Engineer: The target is SsrA-binding protein from an unclassified Candidatus Omnitrophota organism.

Target sequence: MTGQEEVELVARNPTAGRDFYILETVEAGLVLQGAEVKSIRAHRVHLRDSFARMDGPGITLYNLEISPYAQAGSFAPEPKRPRRLLLHKAQIARLTAQVSQLGMTLIPTKLYFKRGYAKIELGVAKGKKTFDKRETIRRREADREMARALKSRGHASR

Starting minibinder: DIETAIEVLEDFLEDRDLGRLERFHDRFIERHGSSDDPRVRAIRILLFFVLGAEGFGESREIVRAAAREAERRLRDDPRLRRRAERILREYQ

Co-folded model of the target and the binder:
């Protein structure tokens, strides 16, 4: 998006780029309770290990943690309650096909405010560990070869 | 941009520096992950495919599906399509 949009980044998902290769991203709305909005504006939110799944006609975000804001008291919503994502019907259909036919996973990459509304950037992704087993072996062999080459040359250049 | 992405992919075929490719892909998705431009979508598919093939290597059907999708989105840019096809041939 252009820098002309009123975007306030709140949180990034530290596991998204670490554990997944991302094919594309899509913006979704995030349905919140009022007390949760205050928590998110105070950056009391964690995206680590969260994921989205198809849930009937829609998409639900699981394991998003929104910590209670101090003034919410005993009426604060459950921190990790499942939360509905808002997407257009055509987007849901496309994501459903990608998940079911290509084995993709839906991972939130960041949470932000756009024009006063909470948004999730949702990544269509595939897990590195699941499809990266051969790559891990290749990477270890390449790293081992590099280390061996540097050691046998006996020089410390950078 | 699209030219830079193709150059990064071509350089990867020569030097096999996976870390550089992964870092470029992360930046490309950050800036272009939601773009509807057909050429950008094709580049996202190529980056994803090459990164996946280095980890997968075994699913010929997924490889072919990705190649067909990238070629379809590049039908109006023959020069870029030929470069993409050259890259994909390394994984057939």
């Amino acid at each position: 998006m252009t820098g002309q949009e009123e975007v306030e980044l709140v949180a990034r998902n530290p596991t998204a780029g670490r554990d997944f290769y991302i094919l594309e991203t899509v913006e979704a709305g995030l349905v919140l309770q009022g007390a949760e909005v205050k928590s998110i504006r105070a950056h009391r939110v964690h995206l680590r290990d969260s994921f989205a799944r198809m849930d009937g006609p829609g998409i639900t975000l699981y394991n998003l943690e929104i910590s209670p804001y101090a003034q919410a008291g005993s009426f604060a919503p459950e921190p990790k309650r499942p939360r509905r994502l808002l997407l257009h019907k055509a987007q849901i259909a496309r994501l459903t096909a990608q998940v079911s036919q290509l084995g993709m996973t839906l991972i939130p990459t960041k949470l932000y405010f756009k024009r006063g509304y909470a948004k999730i950037e949702l990544g269509v992704a595939k897990g590195k560990k699941t499809f990266d087993k051969r790559e891990t072996i290749r990477r270890r062999e390449a790293d081992r070869e590099m280390a061996r080459a540097l050691k046998s040359r006996g020089h410390a250049s950078r | 941009d699209i030219e830079t992405a193709i150059e990064v992919l071509e350089d990867f075929l020569e030097d096999r520096d996976l870390g550089r490719l992964e870092r470029f892909h992360d930046r490309f998705i950050e800036r272009h992950g939601s773009s509807d431009d057909p050429r950008v979508r094709a580049i996202r598919i190529l980056l994803f495919f090459v990164l996946g093939a280095e980890g997968f290597g075994e699913s010929r059907e997924i490889v072919r599906a990705a190649a067909r999708e990238a070629e379809r989105r590049l039908r109006d840019d023959p020069r870029l399509r030929r470069r993409a096809e050259r890259i994909l041939r390394e994984y057939q």

Analyst: All structures and effects here are computed by comparing predicted interfaces, not measured.

Engineer: What do E30Y, G33T and E54R do to the starting binder?

Analyst: They are predicted to be strongly deleterious. Binder Glu30 in helix 2 originally forms salt bridges with target Arg12 and Lys110, while loop residue Gly33 hydrogen-bonds backbone to backbone with target Thr25. Tyrosine removes the charge and threonine may strain the loop, but the variant cannot be placed reliably, so neither explanation is established.

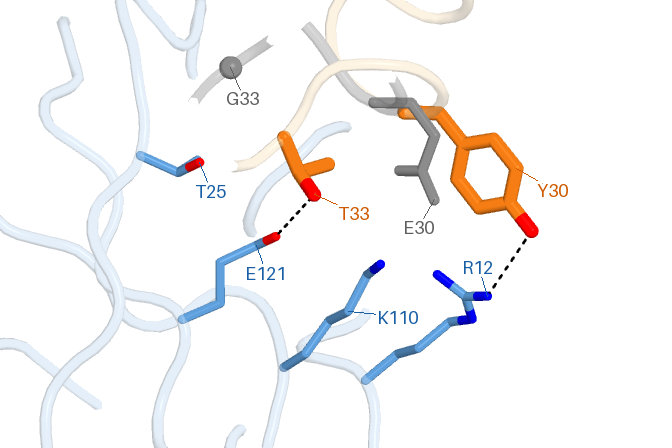
G33T and E30Y, with old side chains gray, new ones orange, and target Arg12, Thr25 and Lys110 blue. The close-ups each come from a single predicted structure, whose polar contacts are dashed; only those that persist from model to model count as bonds in the text.

Engineer: How about E22P, E54Q and E58N?

Analyst: Predicted affinity falls below that of the start. Binder Glu22 packs against target Tyr21 and hydrogen-bonds to it. Proline does neither and may distort helix 2, and the binder shifts. Gln54 only grazes target Phe131, while position 58 still has no stable partner.

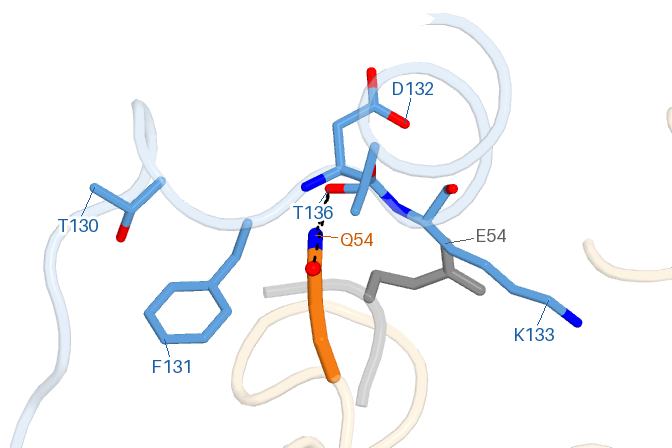
E54Q near target Phe131 and Lys133, with the old binder laid onto the new pose.

Engineer: And F48W, L51E and E54D, all in helix 3?

Analyst: They are predicted to weaken binding greatly. Binder Phe48 lies against target Tyr21, Ile22, Leu23, Met104 and Lys126, and binder Leu51 shares that tyrosine. Tryptophan may be too bulky and glutamate too polar for this largely hydrophobic patch, though no dependable pose emerges to show it.

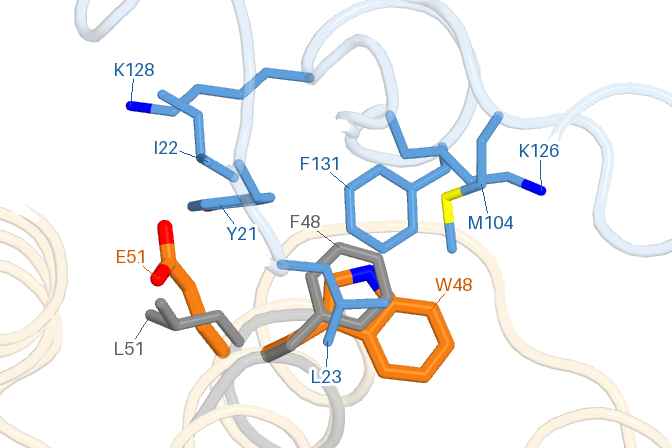
F48W and L51E laid onto the earlier pose, near target Tyr21, Leu23 and Met104.

Engineer: What happens with G33N, E54Y and G57W?

Analyst: Predicted affinity drops sharply, and the binder's placement becomes uncertain. Of the original residues, only Gly33 holds the target steadily, at Thr25. Both glycines sit in loops, which may need backbone angles that larger residues adopt less easily.

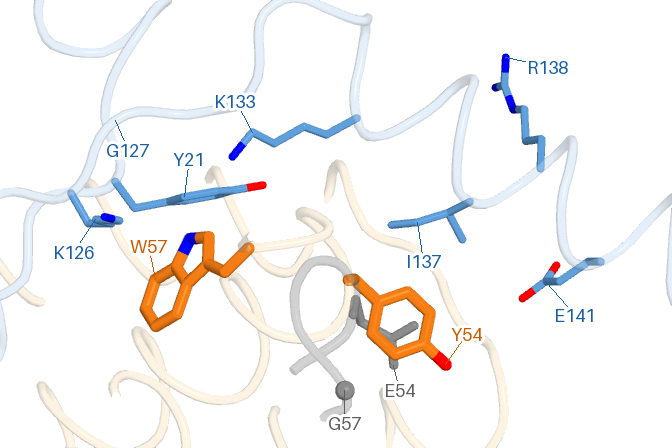
E54Y and G57W near target Tyr21, Lys126, Lys133 and Ile137.

Engineer: What about T4R in helix 1, F48V in helix 3 and A65R in helix 4?

Analyst: These are predicted to be strongly beneficial, and the variant becomes the current lead. Val48 keeps target Tyr21, Leu23 and Lys126 but releases Ile22 and Met104. Arg65 adds a hydrogen bond to the backbone of target Gln101, while Arg4 makes no lasting contact.

The binder also shifts: its Ile29 and Arg44 now pack against target Leu23, and its Asp36 forms a salt bridge with target Arg94. In exchange, binder Glu30 loses target Arg12, and the Gly33–Ser34 loop gives up some hydrogen bonding to target Thr25. The smaller valine may let the helices settle better, but no substitution is tested alone.

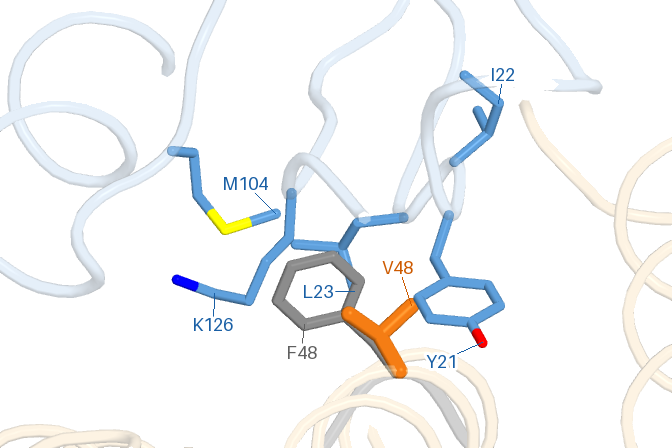
F48V near target Tyr21, Leu23 and Lys126, with the old binder laid onto the new pose.

Engineer: From that lead, what do E30A, R44T and F56L do?

Analyst: Predicted affinity falls steeply. Thr44 in helix 3 retains arginine's packing and backbone hydrogen bond at target Leu23, but not its salt bridge with target Glu24. Ala30 cannot pair with target Lys110, and binder Asp36 loses target Arg94. Leu56 rests on target Lys129, where phenylalanine used Lys128. The lost charge pairs are a plausible cause.

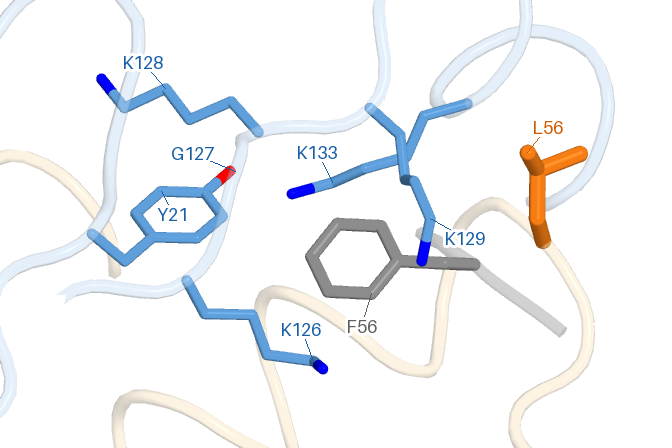
F56L beside target Lys128 and Lys129.

Engineer: How do R44L, A66R and R86Q fare?

Analyst: They are predicted to be highly deleterious. Leu44 keeps only the packing against target Leu23, and the binder moves, losing its Asp36 salt bridge. Arg66 in helix 4 gains hydrogen bonds to the backbone of target Leu102 and Gly103, plus nearby packing, while position 86 stays out of contact. The gains apparently cannot offset the lost polar anchors.

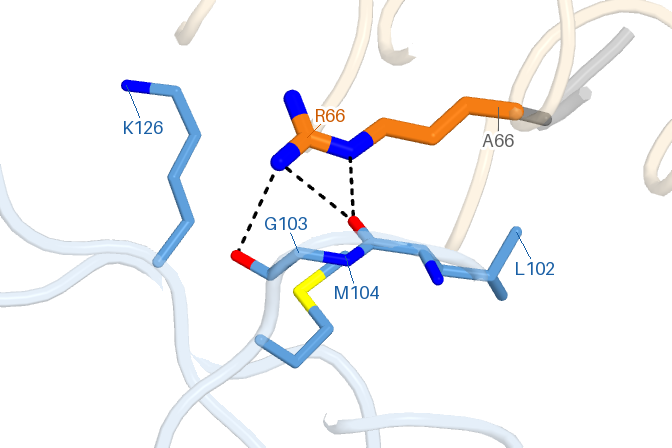
A66R with target Leu102, Gly103, Met104 and Lys126.

Engineer: What is the effect of L18W, G33K and E58V?

Analyst: Binding is predicted to be much weaker, with no trustworthy pose. In the current lead, binder loop residue Glu58 forms a salt bridge with target Lys126, which valine cannot make. Lys33 may disturb the backbone bond to target Thr25. Binder Leu18 only brushes target Ile137, so its contact explains little.

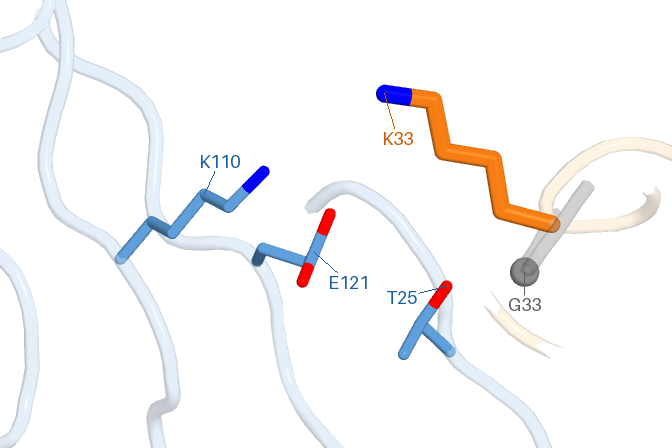
G33K near target Thr25, Lys110 and Glu121.

Engineer: And L18F, R44E and A53Q?

Analyst: Predicted affinity falls a long way. Glu44 puts a negative charge where arginine pairs with target Glu24, so repulsion is a reasonable guess, although the variant's placement is unresolved. Binder Leu18 and Ala53 have little or no contact to lose.

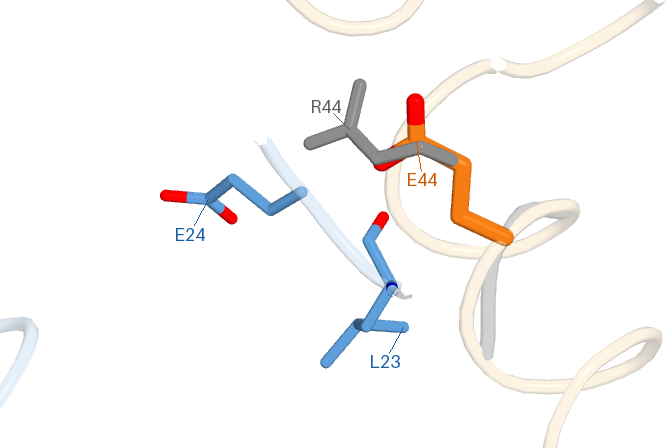
R44E laid onto the earlier pose, beside target Leu23 and Glu24.

Engineer: What comes of E22W, F56D and R65T?

Analyst: The set is predicted to weaken binding markedly. Trp22 preserves the contacts with target Tyr21 and reaches Lys128, while Asp56 trades target Lys128 for Lys129. Thr65 packs against target Leu102 but loses the hydrogen bond to the Gln101 backbone. That may matter, yet the binder also regains bonds to target Thr25, so the contacts do not fully explain the drop.

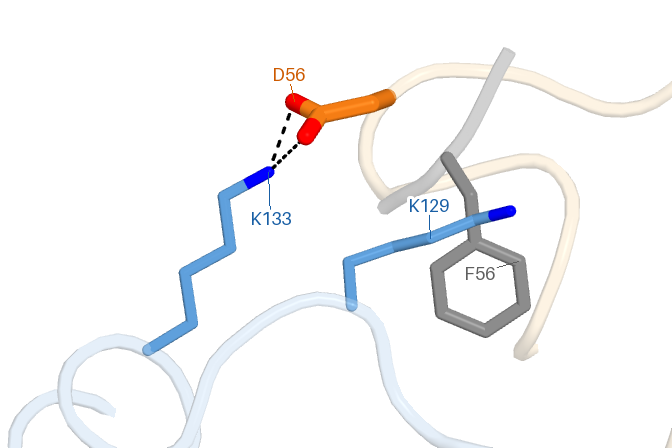
F56D near target Lys129 and Lys133, with the old binder laid onto the new pose.

Engineer: How about G55R and F56N in helix 3, with E69M in helix 4?

Analyst: Predicted affinity rises, making this the current lead. Where Gly55 only skims target Thr136, Arg55 lies against target Tyr21 and Lys128, despite that lysine's like charge, and hydrogen-bonds to the Lys129 backbone. Asn56 replaces phenylalanine's contact at target Lys128 with hydrogen bonds to the backbone of Gly127 and Lys129. Met69 gives target Leu102 a hydrophobic partner where glutamate had no stable contact. Together, these seem to outweigh binder Ile29 and Ile45 leaving target Leu23.

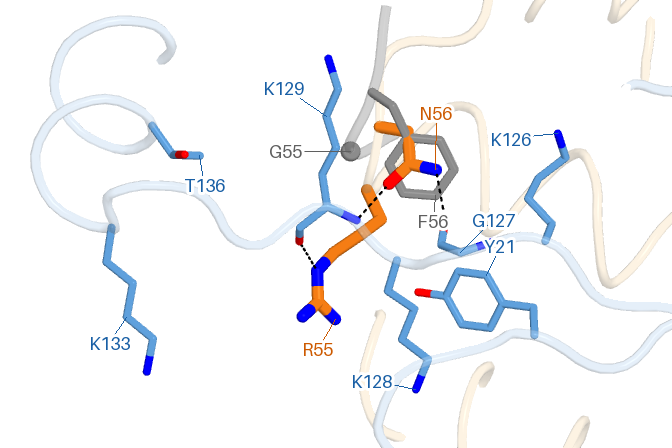
F56N and G55R with target Tyr21, Gly127, Lys128 and Lys129.

Engineer: On that background, what do E30R, R44Q and A66Y do?

Analyst: They are predicted to be strongly deleterious. The shorter, uncharged Gln44 hardly reaches target Leu23 and Glu24, and Arg30 loses glutamate's faint contact with target Lys110. Tyr66 packs against target Leu102 and Met104, but binder Phe49 comes off target Leu102 and Lys126, and binder Asp36 loses its salt bridge. Again, extra contact at position 66 appears insufficient compensation.

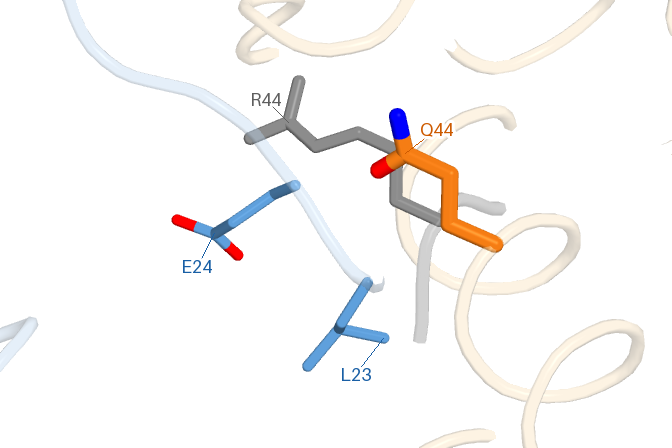
R44Q beside target Leu23 and Glu24.

Engineer: What happens with H25R, G33L and S34N?

Analyst: There is a large fall in predicted affinity. Binder His25 in helix 2 covers target Tyr21 and Ile22 and hydrogen-bonds to the latter's backbone, whereas arginine engages only Tyr21. Leu33 meets target Ile22 instead of bonding to Thr25, and Asn34 has no steady partner. The binder shifts, and its Glu22 and Ile29 lose their contacts too, suggesting poorer alignment along this target strand.

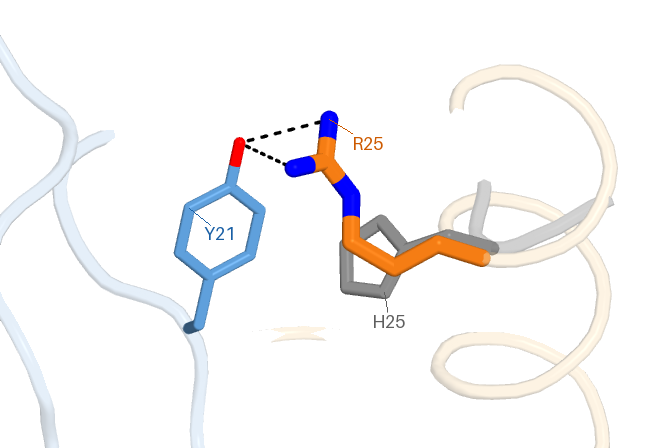
H25R beside target Tyr21, with the old binder laid onto the new pose.

Engineer: And I29F, R44T and L51F?

Analyst: They are predicted to weaken binding severely, leaving no reliable pose. In the current lead, Ile29 sits on target Ile22 and Leu51 on target Tyr21. Aromatic rings may crowd those sites, and Thr44 cannot supply the salt bridge to target Glu24.

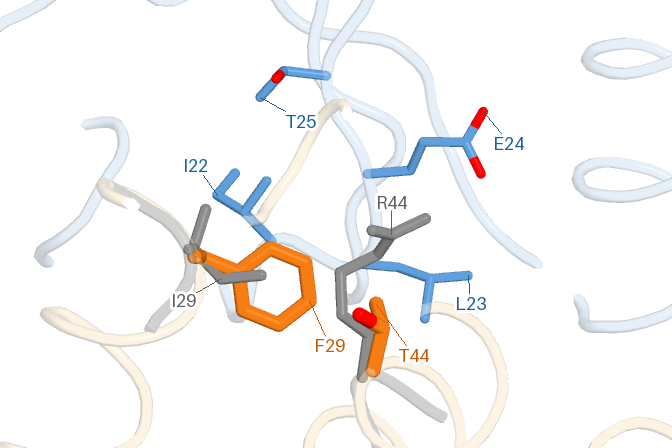
I29F and R44T laid onto the earlier pose, near target Ile22, Leu23 and Glu24.

Engineer: How do F49M, L51H and E58P fare?

Analyst: Predicted affinity is far lower. Binder Phe49 in helix 3 normally packs against target Leu102 and Lys126, and binder Glu58 pairs with that lysine. Methionine removes the ring, proline removes the charge, and histidine offers target Tyr21 a more polar neighbour than leucine. With the placement uncertain, any could contribute.

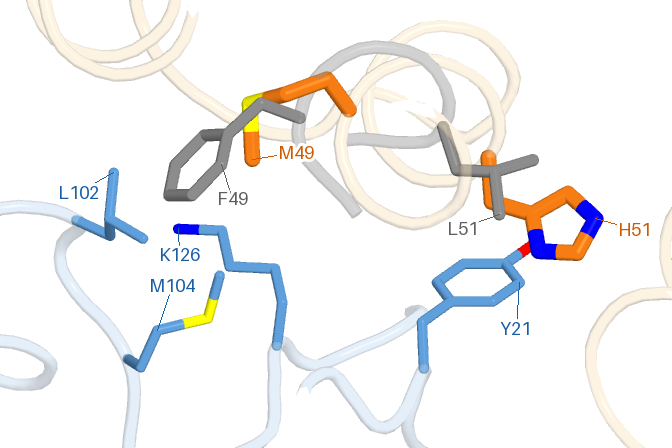
F49M and L51H with target Tyr21, Leu102, Met104 and Lys126.

Engineer: What about I29T, S34R and D36A?

Analyst: They are predicted to be very deleterious. Thr29 still touches target Ile22, and Arg34, where serine grazed target Thr25, gains a hydrogen bond to target Tyr112 and a salt bridge with Glu121. However, Ala36 cannot pair with target Arg94, and binder Arg44 loses target Glu24. The existing pairs may be worth more than the new contacts.

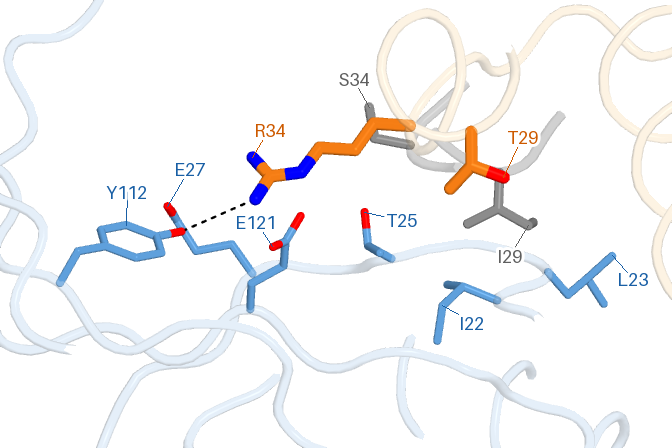
S34R and I29T near target Ile22, Tyr112 and Glu121.

Engineer: Which design is best overall?

Analyst: The one carrying T4R, F48V, G55R, F56N, A65R and E69M. Its interface is confidently modelled, and its predicted binding is far stronger than the start's.

Final sequence: DIERAIEVLEDFLEDRDLGRLERFHDRFIERHGSSDDPRVRAIRILLVFVLGAERNGESREIVRRAARMAERRLRDDPRLRRRAERILREYQ

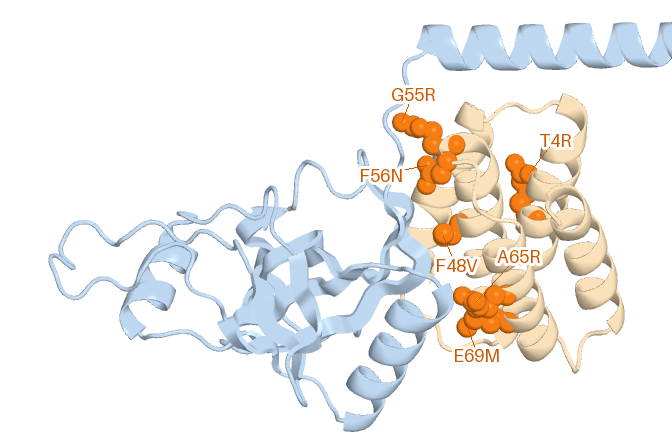
The final complex, with the target pale blue, the binder pale orange and side chains that differ from the start as orange spheres.

Engineer: What does this target want from a binder?

Analyst: The predictions favor a close fit along the target strand from Tyr21 to Thr25. The binder supplies aliphatic packing from Ile29, Val48 and Leu51, hydrogen bonds from Glu22 and His25, a flexible Gly33, and a long, positive Arg44 facing target Glu24.

Around that core, they favor acids at binder positions 36 and 58 for target Arg94 and Lys126, hydrophobic side chains at 49 and 69 for target Leu102, and hydrogen-bond donors at 55, 56 and 65 for the target's backbone.

They disfavor replacing binder Arg44 or Gly33, putting proline at 22, adding bulk or polarity to the aliphatic core, and trading the Asp36 and Arg44 salt bridges for peripheral contacts. Because every variant combines substitutions, each single-position preference remains an inference.